# A minibinder for a nuclear transport factor 2 family protein

The target is a nuclear transport factor 2 family protein from Mycobacteriales.

Target sequence: MVARHVVHEVDGAIPELMGTLEPTPVYHFWGATQPRSADGAQAVEDHYRSLIATGKNRLEFHISRVVTDDRHVVTEGDFHFVYSGAQVDDLPTVPALPVDPSGWYLVAMHCLIVWPISENGLIEGEDVFAGEWPRILRAIDPGELSHMGLPSRSA

Starting binder: MEFIDYDSKGGTLLIIVDRDYIEVKYGDFKKTIDLSKVKSKEELDEELKKISEELKKKFNLDIELSVDEDGNLVVDIIVNGKTARFVFPKR

The two are predicted to dock like this:
């Protein structure tokens, strides 16, 4: 279920993505970012629409660990994203290299996620433990990581 | 031992990544690569690409398995022309 959820997230397919969840999902975001929650289907959908609007749904997952039991999946690893230089400038951290606002950057964020799973095999929520703010790995050319897409631009 | 368990319409694709082997299962289809017998990352990449071709031919699954320049296993799940990429870092 979790892999299919991520596939729909990357695809930006909101109805299919919400179909992997129980009707009243609860997300919690902990760690380096300010704690917040998204309670219920509308709040969770709004969270994903914001990710899609900013291109942050177009990610890859570098898997360090997967732990499961009957009612939980726990994933640990790096999420990789493409950020514009402007998005990097909005981070509260100092970049390890000079940032061009018109440039593109591969960034990573180490996260542990607890995925509670219902008796029906649907996702009840996500408890996201961000170990860090996104960090720059390197500058990239626009076509270099085409599968991740670039953040939206005005035509 | 790490894994991906991907639920498709025709069944569940399981990719297991162990220190000593990589295993791909889909129903009765099963392929196992013994990593002790692989001599290079290029050879591993070629074996993985053969499995990807079989998954496409036999089950119409758009799953691409490969090895990147750093030796990591890369699993691409392709839906609607978009790629969800899962990477298993070399240990």
């Amino acid at each position: 279920m979790v892999a299919r959820h991520v596939v729909h997230e990357v695809d930006g397919a909101i109805p299919e993505l919400m179909g992997t969840l129980e009707p009243t999902p609860v997300y919690h975001f902990w760690g380096a970012t300010q704690p917040r929650s998204a309670d219920g289907a509308q709040a969770v959908e709004d969270h994903y629409r914001s990710l899609i609007a900013t291109g942050k749904n177009r990610l890859e997952f570098h898997i360090s660990r997967v732990v499961t039991d009957d009612r939980h999946v726990v994933t640990e690893g790096d999420f990789h994203f493409v950020y514009s230089g402007a998005q990097v400038d909005d981070l509260p951290t100092v970049p390890a290299l000079p940032v061009d606002p018109s440039g593109w950057y591969l960034v990573a964020m180490h996260c542990l996620i607890v995925w509670p799973i219902s008796e029906n095999g649907l996702i009840e929520g996500e408890d996201v433990f961000a170990g860090e703010w996104p960090r720059i790995l390197r500058a990239i050319d626009p076509g270099e990581l085409s599968h991740m897409g670039l953040p939206s631009r005005s035509a | 031992m790490e894994f991906i368990d991907y639920d498709s319409k025709g069944g569940t694709l399981l990719i297991i990544v162990d220190r000593d082997y990589i295993e791909v299962k889909y129903g009765d289809f099963k392929k196992t690569i013994d990593l002790s017998k692989v001599k290079s990352k290029e050879e591993l990449d070629e074996e993985l690409k053969k499995i990807s071709e079989e998954l496409k031919k036999k089950f119409n699954l758009d799953i691409e398995l490969s090895v990147d320049e750093d030796g990591n296993l890369v699993v691409d799940i392709i839906v609607n022309g978009k790629t969800a990429r899962f990477v298993f870092p070399k240990r």

All structures and outcomes here are computational predictions, judged at the interface, rather than measurements.

## The target's helix and neighbouring strand

In the first design, Val79→Tyr and Pro89→Ile raise predicted binding over the starting binder. On the binder's sixth strand, Val79 rests against the target's Val7; the larger tyrosine also reaches His8 and Asp11 along that helix. In the binder's tail, Pro89 only grazes the target's His62 and Ile63, whereas isoleucine packs against both and forms a backbone hydrogen bond with Ile63. Proline lacks a backbone NH, so replacing it plausibly extends the pairing between strands. Either mutation could explain the gain, and both enter the reference, the best design so far.

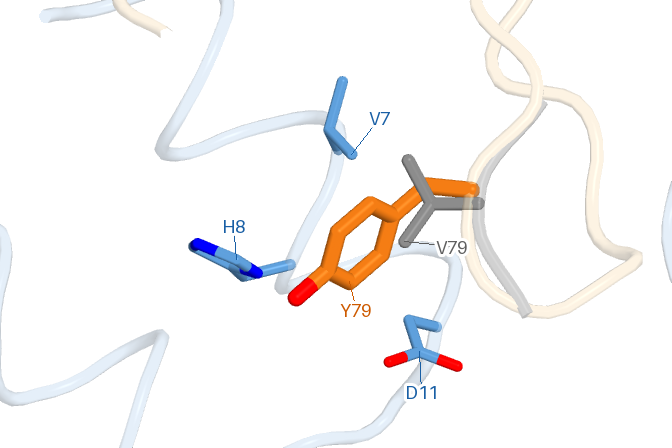
Val79→Tyr beside target Val7, His8 and Asp11, with the old side chain gray, the new one orange and target residues blue. The close-ups each come from a single predicted structure, whose polar contacts are dashed; the text follows the consensus of the predictions, so the two can differ.

For Asn80→His with Phe88→Asp, the predicted result is a loss relative to the reference. Histidine keeps the loop's hydrogen bond to the target's Asp11. On the seventh strand, however, aspartate gives up most of Phe88's packing against the target's Ile63, and a charge probably suits that nonpolar neighbour poorly. The binder's Phe3 also shifts from target Val66 and Thr68 to Ile63. Neither mutation is kept.

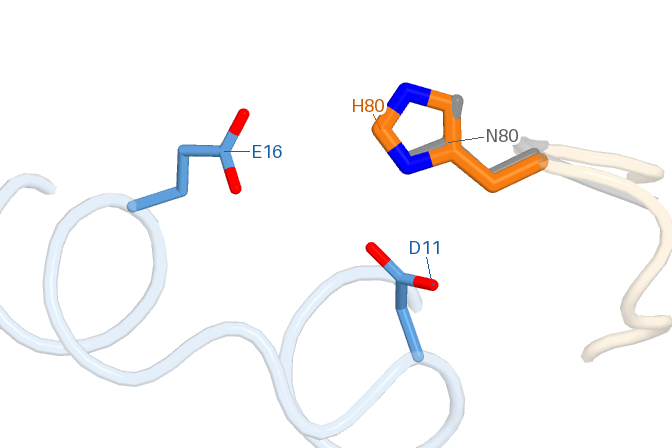
Asn80→His with target Asp11 and Glu16.

## The binder's first strand

If Ile4→Leu, Asp7→Glu and Gly11→Lys are introduced, binding is expected to improve. Leu4 settles against the target's Ala3, which isoleucine only brushes. Glu7 preserves the hydrogen bond to the backbone of target Met1 and adds one, involving backbone, with Arg4. Position 11, on the second strand, makes no lasting contact either way. A closer fit at the start of the target's helix is the likely explanation, though no mutation is tested alone. All three join the reference.

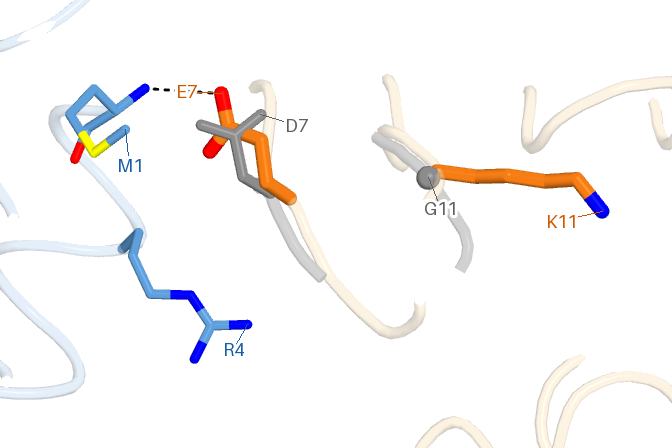
Asp7→Glu and Gly11→Lys, with target Met1 and Arg4.

Next come Asp5→Tyr and Tyr6→Leu, and their predicted consequence for complex formation is a large loss. Position 5 stays at the fringe of the target's Met1 and Ala3. Tyr6 lies across target Ala3, Arg4 and Val7, but the shorter leucine no longer reaches Val7, suggesting that the ring is needed to cover this helix face. The binder's Glu2 also trades its hydrogen bond to target Val66 for simple packing. The reference stands.

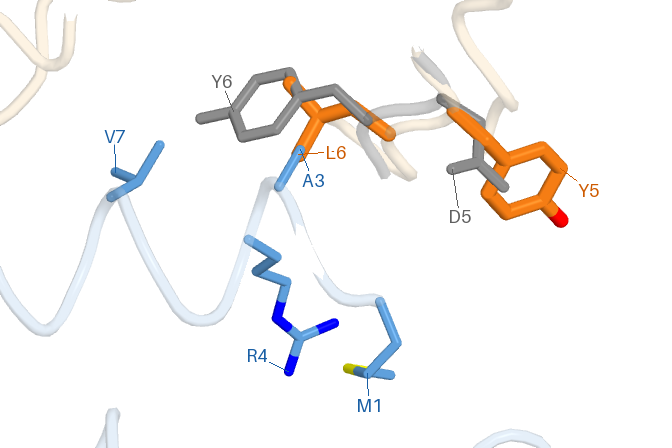
Tyr6→Leu and Asp5→Tyr, with target Met1, Ala3, Arg4 and Val7.

## The chain ends and the strand pairing

With Ile89→Ser and Arg91→Asp in its tail, the binder is predicted to bind less strongly. Serine retains the backbone hydrogen bond to the target's Ile63 but loses the packing on His62 and Ile63. Asp91 removes a like-charge encounter with target Arg65, yet forfeits arginine's packing and hydrogen bond at Ser64. The lost contacts apparently outweigh any electrostatic relief, and both mutations are dropped.

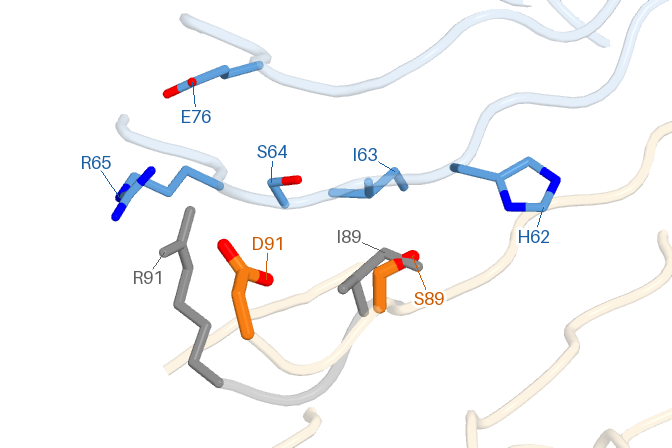
Ile89→Ser and Arg91→Asp, with target His62, Ile63, Ser64, Arg65 and Glu76.

Here Glu2→Val and Phe88→Leu raise modelled binding. On the first strand, Glu2 lies against the target's Arg65 and hydrogen-bonds to the Val66 backbone; valine instead packs against Ile63 and Ser64, while the binder's Met1 pairs with Val66. Leu88 keeps phenylalanine's contact with Ile63. Nearby, the binder's Phe86 exchanges target Ile63 for Val7, and Ile89 gains Ser64. Compact aliphatic side chains may fit together better around Ile63. The pair is carried into the reference.

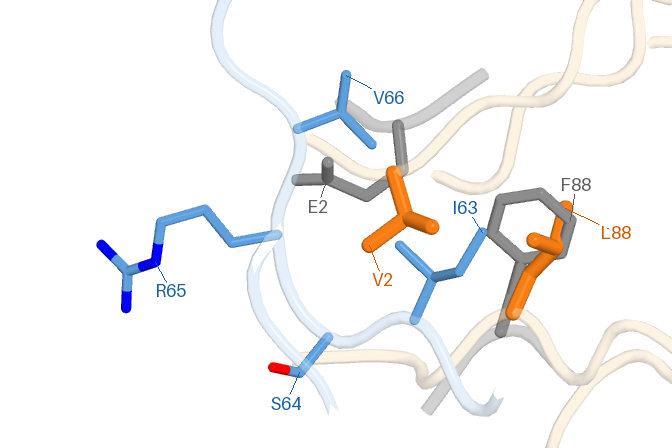
Glu2→Val and Phe88→Leu, with target Ile63, Ser64, Arg65 and Val66.

The design combining Met1→Gln, Glu64→Asn and Lys82→Gly shows predicted parity with the reference. Gln1 loses the backbone bond to target Val66, and binder position 64, on the fifth strand, remains out of contact. On the seventh strand, glycine removes Lys82's packing and salt bridge with target Asp11, while the binder's Tyr6 gains a hydrogen bond to Arg4. The salt bridge seems dispensable, although compensation is possible. Nothing is adopted.

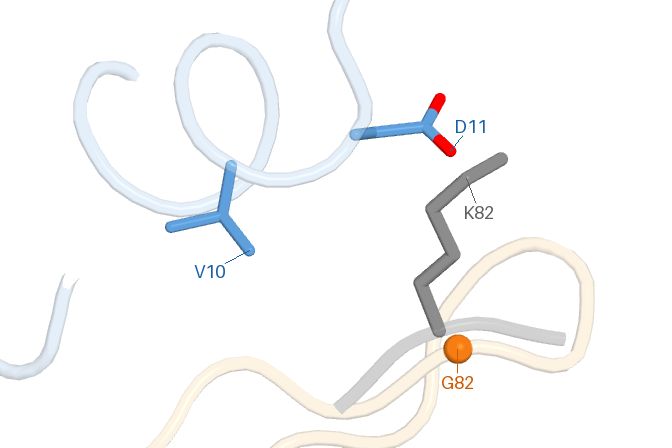
Lys82→Gly with target Val10 and Asp11.

If the binder takes Val2→Ile, Asp5→Glu and Arg85→Asn, predicted binding weakens. Ile2 touches the same target residues as valine, and Glu5 remains peripheral, though Met1's backbone bond to target Val66 disappears. On the seventh strand, Asn85 still pairs with the target's Phe61 and touches Glu60, but falls short of His147. Losing arginine's reach and positive charge beside a glutamate is a plausible cause. The reference is unchanged.

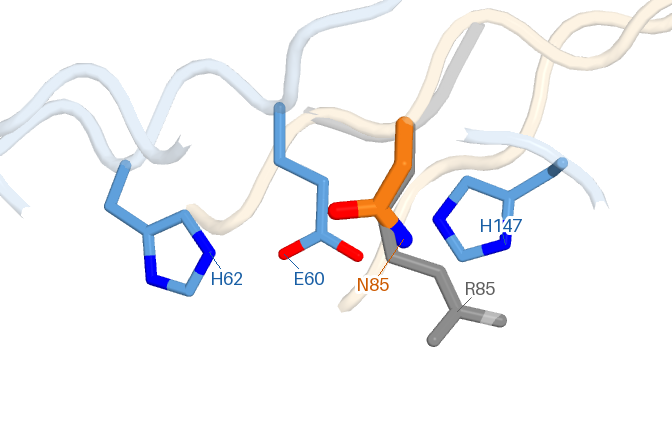
Arg85→Asn with target Glu60, His62 and His147.

Met1→Gln and Lys90→Arg, at opposite ends of the binder, make no appreciable difference to predicted binding. Neither basic residue at position 90 engages the target steadily. Gln1 again loses the bond to target Val66 as Tyr6 gains one to Arg4, so that terminal pairing looks replaceable. Neither mutation is retained.

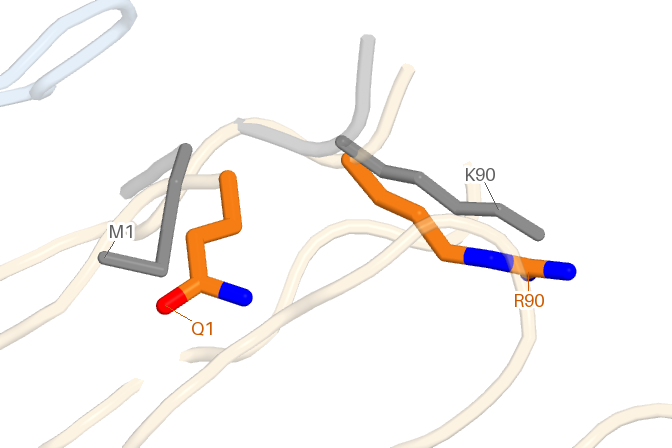
Met1→Gln and Lys90→Arg, with no target residue near enough to be drawn.

Carrying Val2→Gln, Val87→Ile and Ile89→Leu, the binder is expected to bind far less strongly. Gln2 swaps packing on the target's Ile63 and Ser64 for a hydrogen bond to the Ser64 backbone. Ile87, on the seventh strand, adds contact with target Glu60, and Leu89 adds His62; both keep their backbone bonds. Meanwhile, the binder's Met1 releases Val66 and Phe86 leaves Val7. Lost nonpolar packing may matter more than the additions, though the contacts do not fully explain so large a drop. The design is set aside.

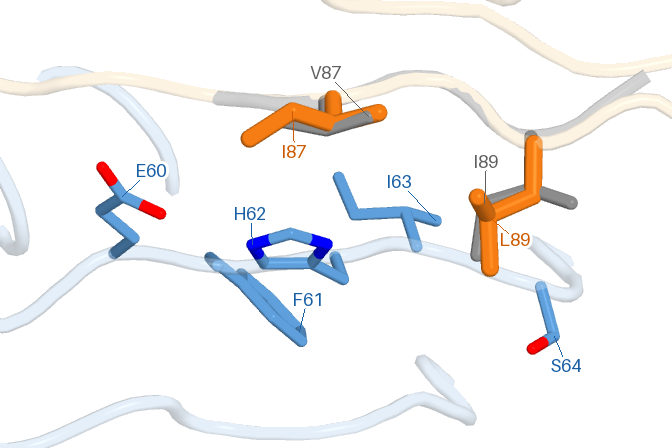
Val87→Ile and Ile89→Leu, with the target strand from Glu60 to Ser64.

## The edge near target His147

Here Asn60→Gly and Thr83→Ile keep predicted binding steady. Binder position 60 sits in a loop with no lasting target contact. On the seventh strand, isoleucine leans on the target's His147 just as threonine does, and the binder's Arg85 gains a salt bridge with target Glu60. Neither that bridge nor the more hydrophobic side chain brings an evident advantage, so the reference stays.

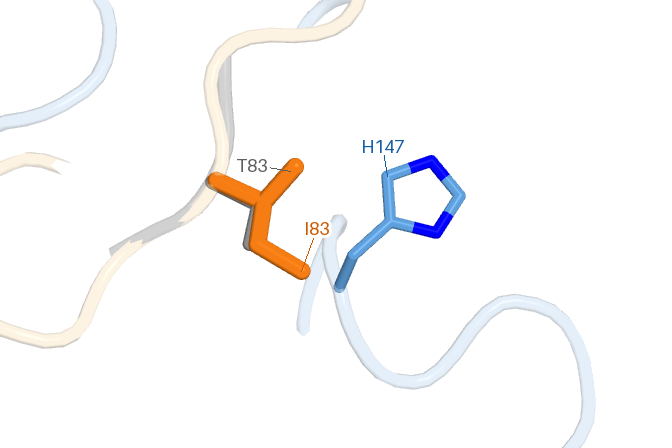
Thr83→Ile beside target His147.

When Thr83→Ile is paired with Met1→Gln, the computed result is again parity. The earlier changes recur: Ile83 touches target His147, Arg85 bridges to Glu60, Gln1 loses its bond to Val66, and Tyr6 bonds to Arg4. Position 83 appears to accept either branched side chain. Neither mutation goes forward.

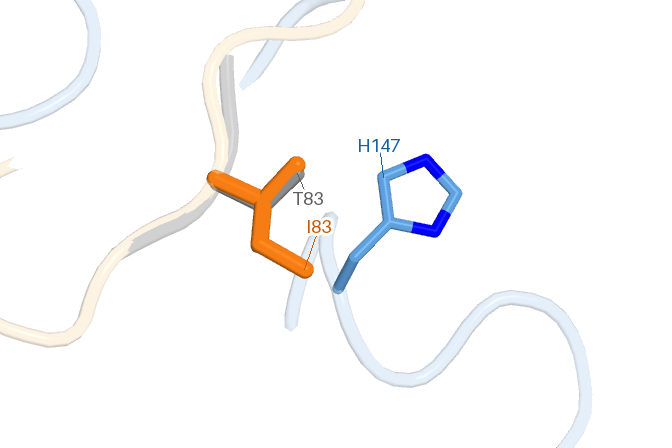
Thr83→Ile and its target neighbour His147.

## Along the binder's first and last strands

If Asp5→Tyr and Asp18→Gly are introduced, binding is predicted to weaken. Tyr5 merely grazes the target's Ala3, position 18 on the second strand makes no steady contact, and Tyr6 gains its bond to target Arg4. These contacts do not explain the loss. They do caution against blaming Tyr6→Leu alone for the earlier drop, since that design also carries Tyr5. The reference holds.

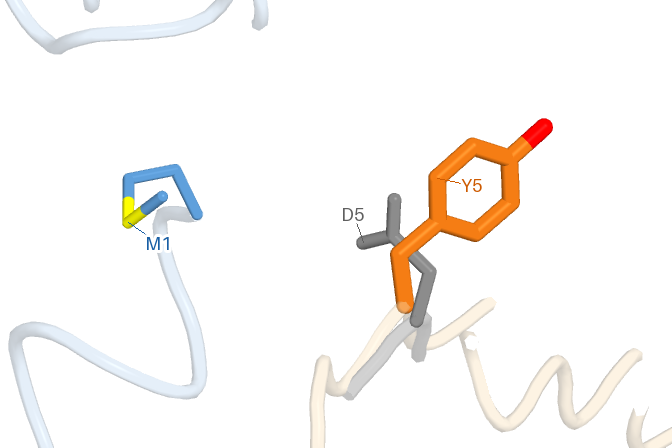
Asp5→Tyr near target Met1.

For Glu7→Ile, Lys82→Asn and Ala84→Met, the modelled consequence is a large loss. Ile7 keeps the backbone bond to target Arg4 but loses glutamate's bond to target Met1, and the binder's own Met1 releases Val66. Asn82 replaces the salt bridge to target Asp11 with a hydrogen bond, an unlikely main cause given that glycine is tolerated there. Ala84, on the seventh strand, nestles against target Val7 and Val10; methionine also presses into Val6, Leu59, Glu60 and Phe61. Those extra contacts may signal crowding in a tight space. All three mutations are discarded.

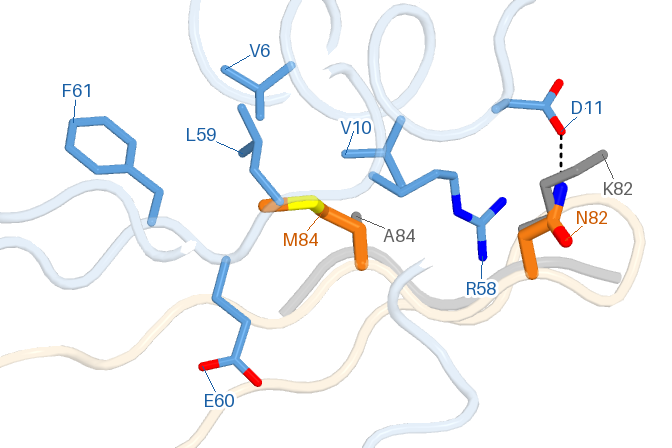
Ala84→Met and Lys82→Asn, with target Val6, Val10, Asp11 and Arg58 through Phe61.

With Leu88→Phe and Ile89→Met, the binder is expected to bind less strongly. Phe88 makes only glancing contact with the target's Ile63. Met89 keeps its backbone bond but exchanges target Ser64 for His62. The binder's Val2 also loses Ser64, Met1 loses Val66, and Phe86 moves from Val7 back to Ile63. This undoes much of the arrangement that arrives with Val2 and Leu88, which probably explains the loss. The reference is retained.

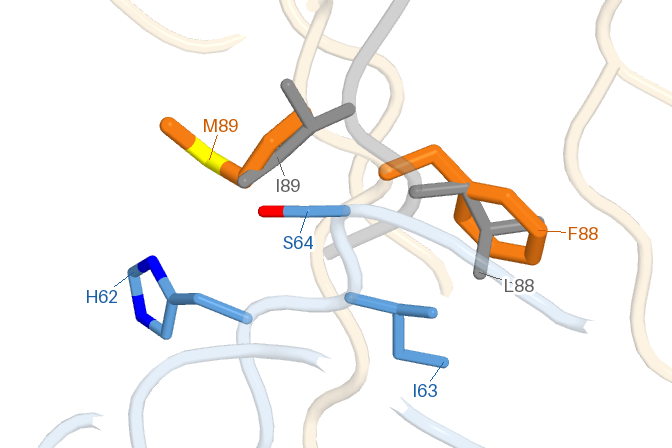
Ile89→Met and Leu88→Phe, with target His62, Ile63 and Ser64.

## The whole interface

The best design overall is the sixth, which carries Glu2→Val, Ile4→Leu, Asp7→Glu, Gly11→Lys, Val79→Tyr, Phe88→Leu and Pro89→Ile. It is predicted to bind far better than the starting binder, with a confidently modelled interface.

Final binder: MVFLDYESKGKTLLIIVDRDYIEVKYGDFKKTIDLSKVKSKEELDEELKKISEELKKKFNLDIELSVDEDGNLVVDIIYNGKTARFVLIKR

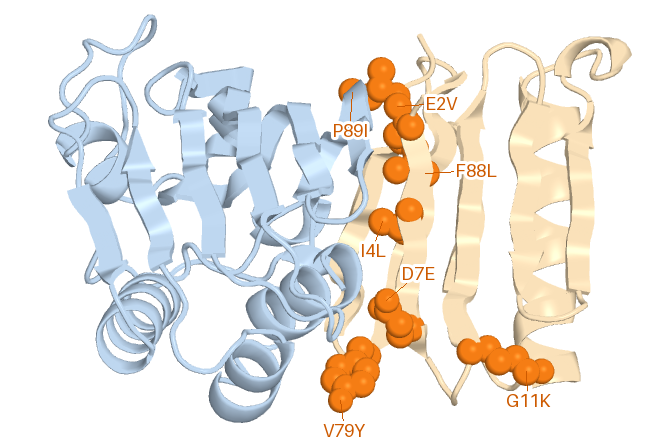
The final complex, with the target pale blue, the binder pale orange and side chains that differ from the start shown as orange spheres.

The predictions favor a binder that pairs its backbone with the target's Phe61 and Ile63, through positions 85, 87 and 89, while covering the adjacent helix. Around Ile63 they favor the aliphatic set Val2, Val87, Leu88 and Ile89. On the helix they favor aromatic rings at 6, 79 and 86 against target Val7, leucine at 4, a small alanine at 84, and glutamate at 7 to bond with the target's first residue. A long, basic Arg85 suits target Glu60 and His147. Binder positions 1, 82, 83 and 90 look more permissive.

Because the mutations come in groups, these preferences remain inferences. The predictions argue against polar side chains at 2, 88 and 89, bulk at 84, shortening Tyr6 or Arg85, and replacing Asp5. Even conservative swaps near target Ile63 deserve caution, since added contacts need not mean stronger predicted binding.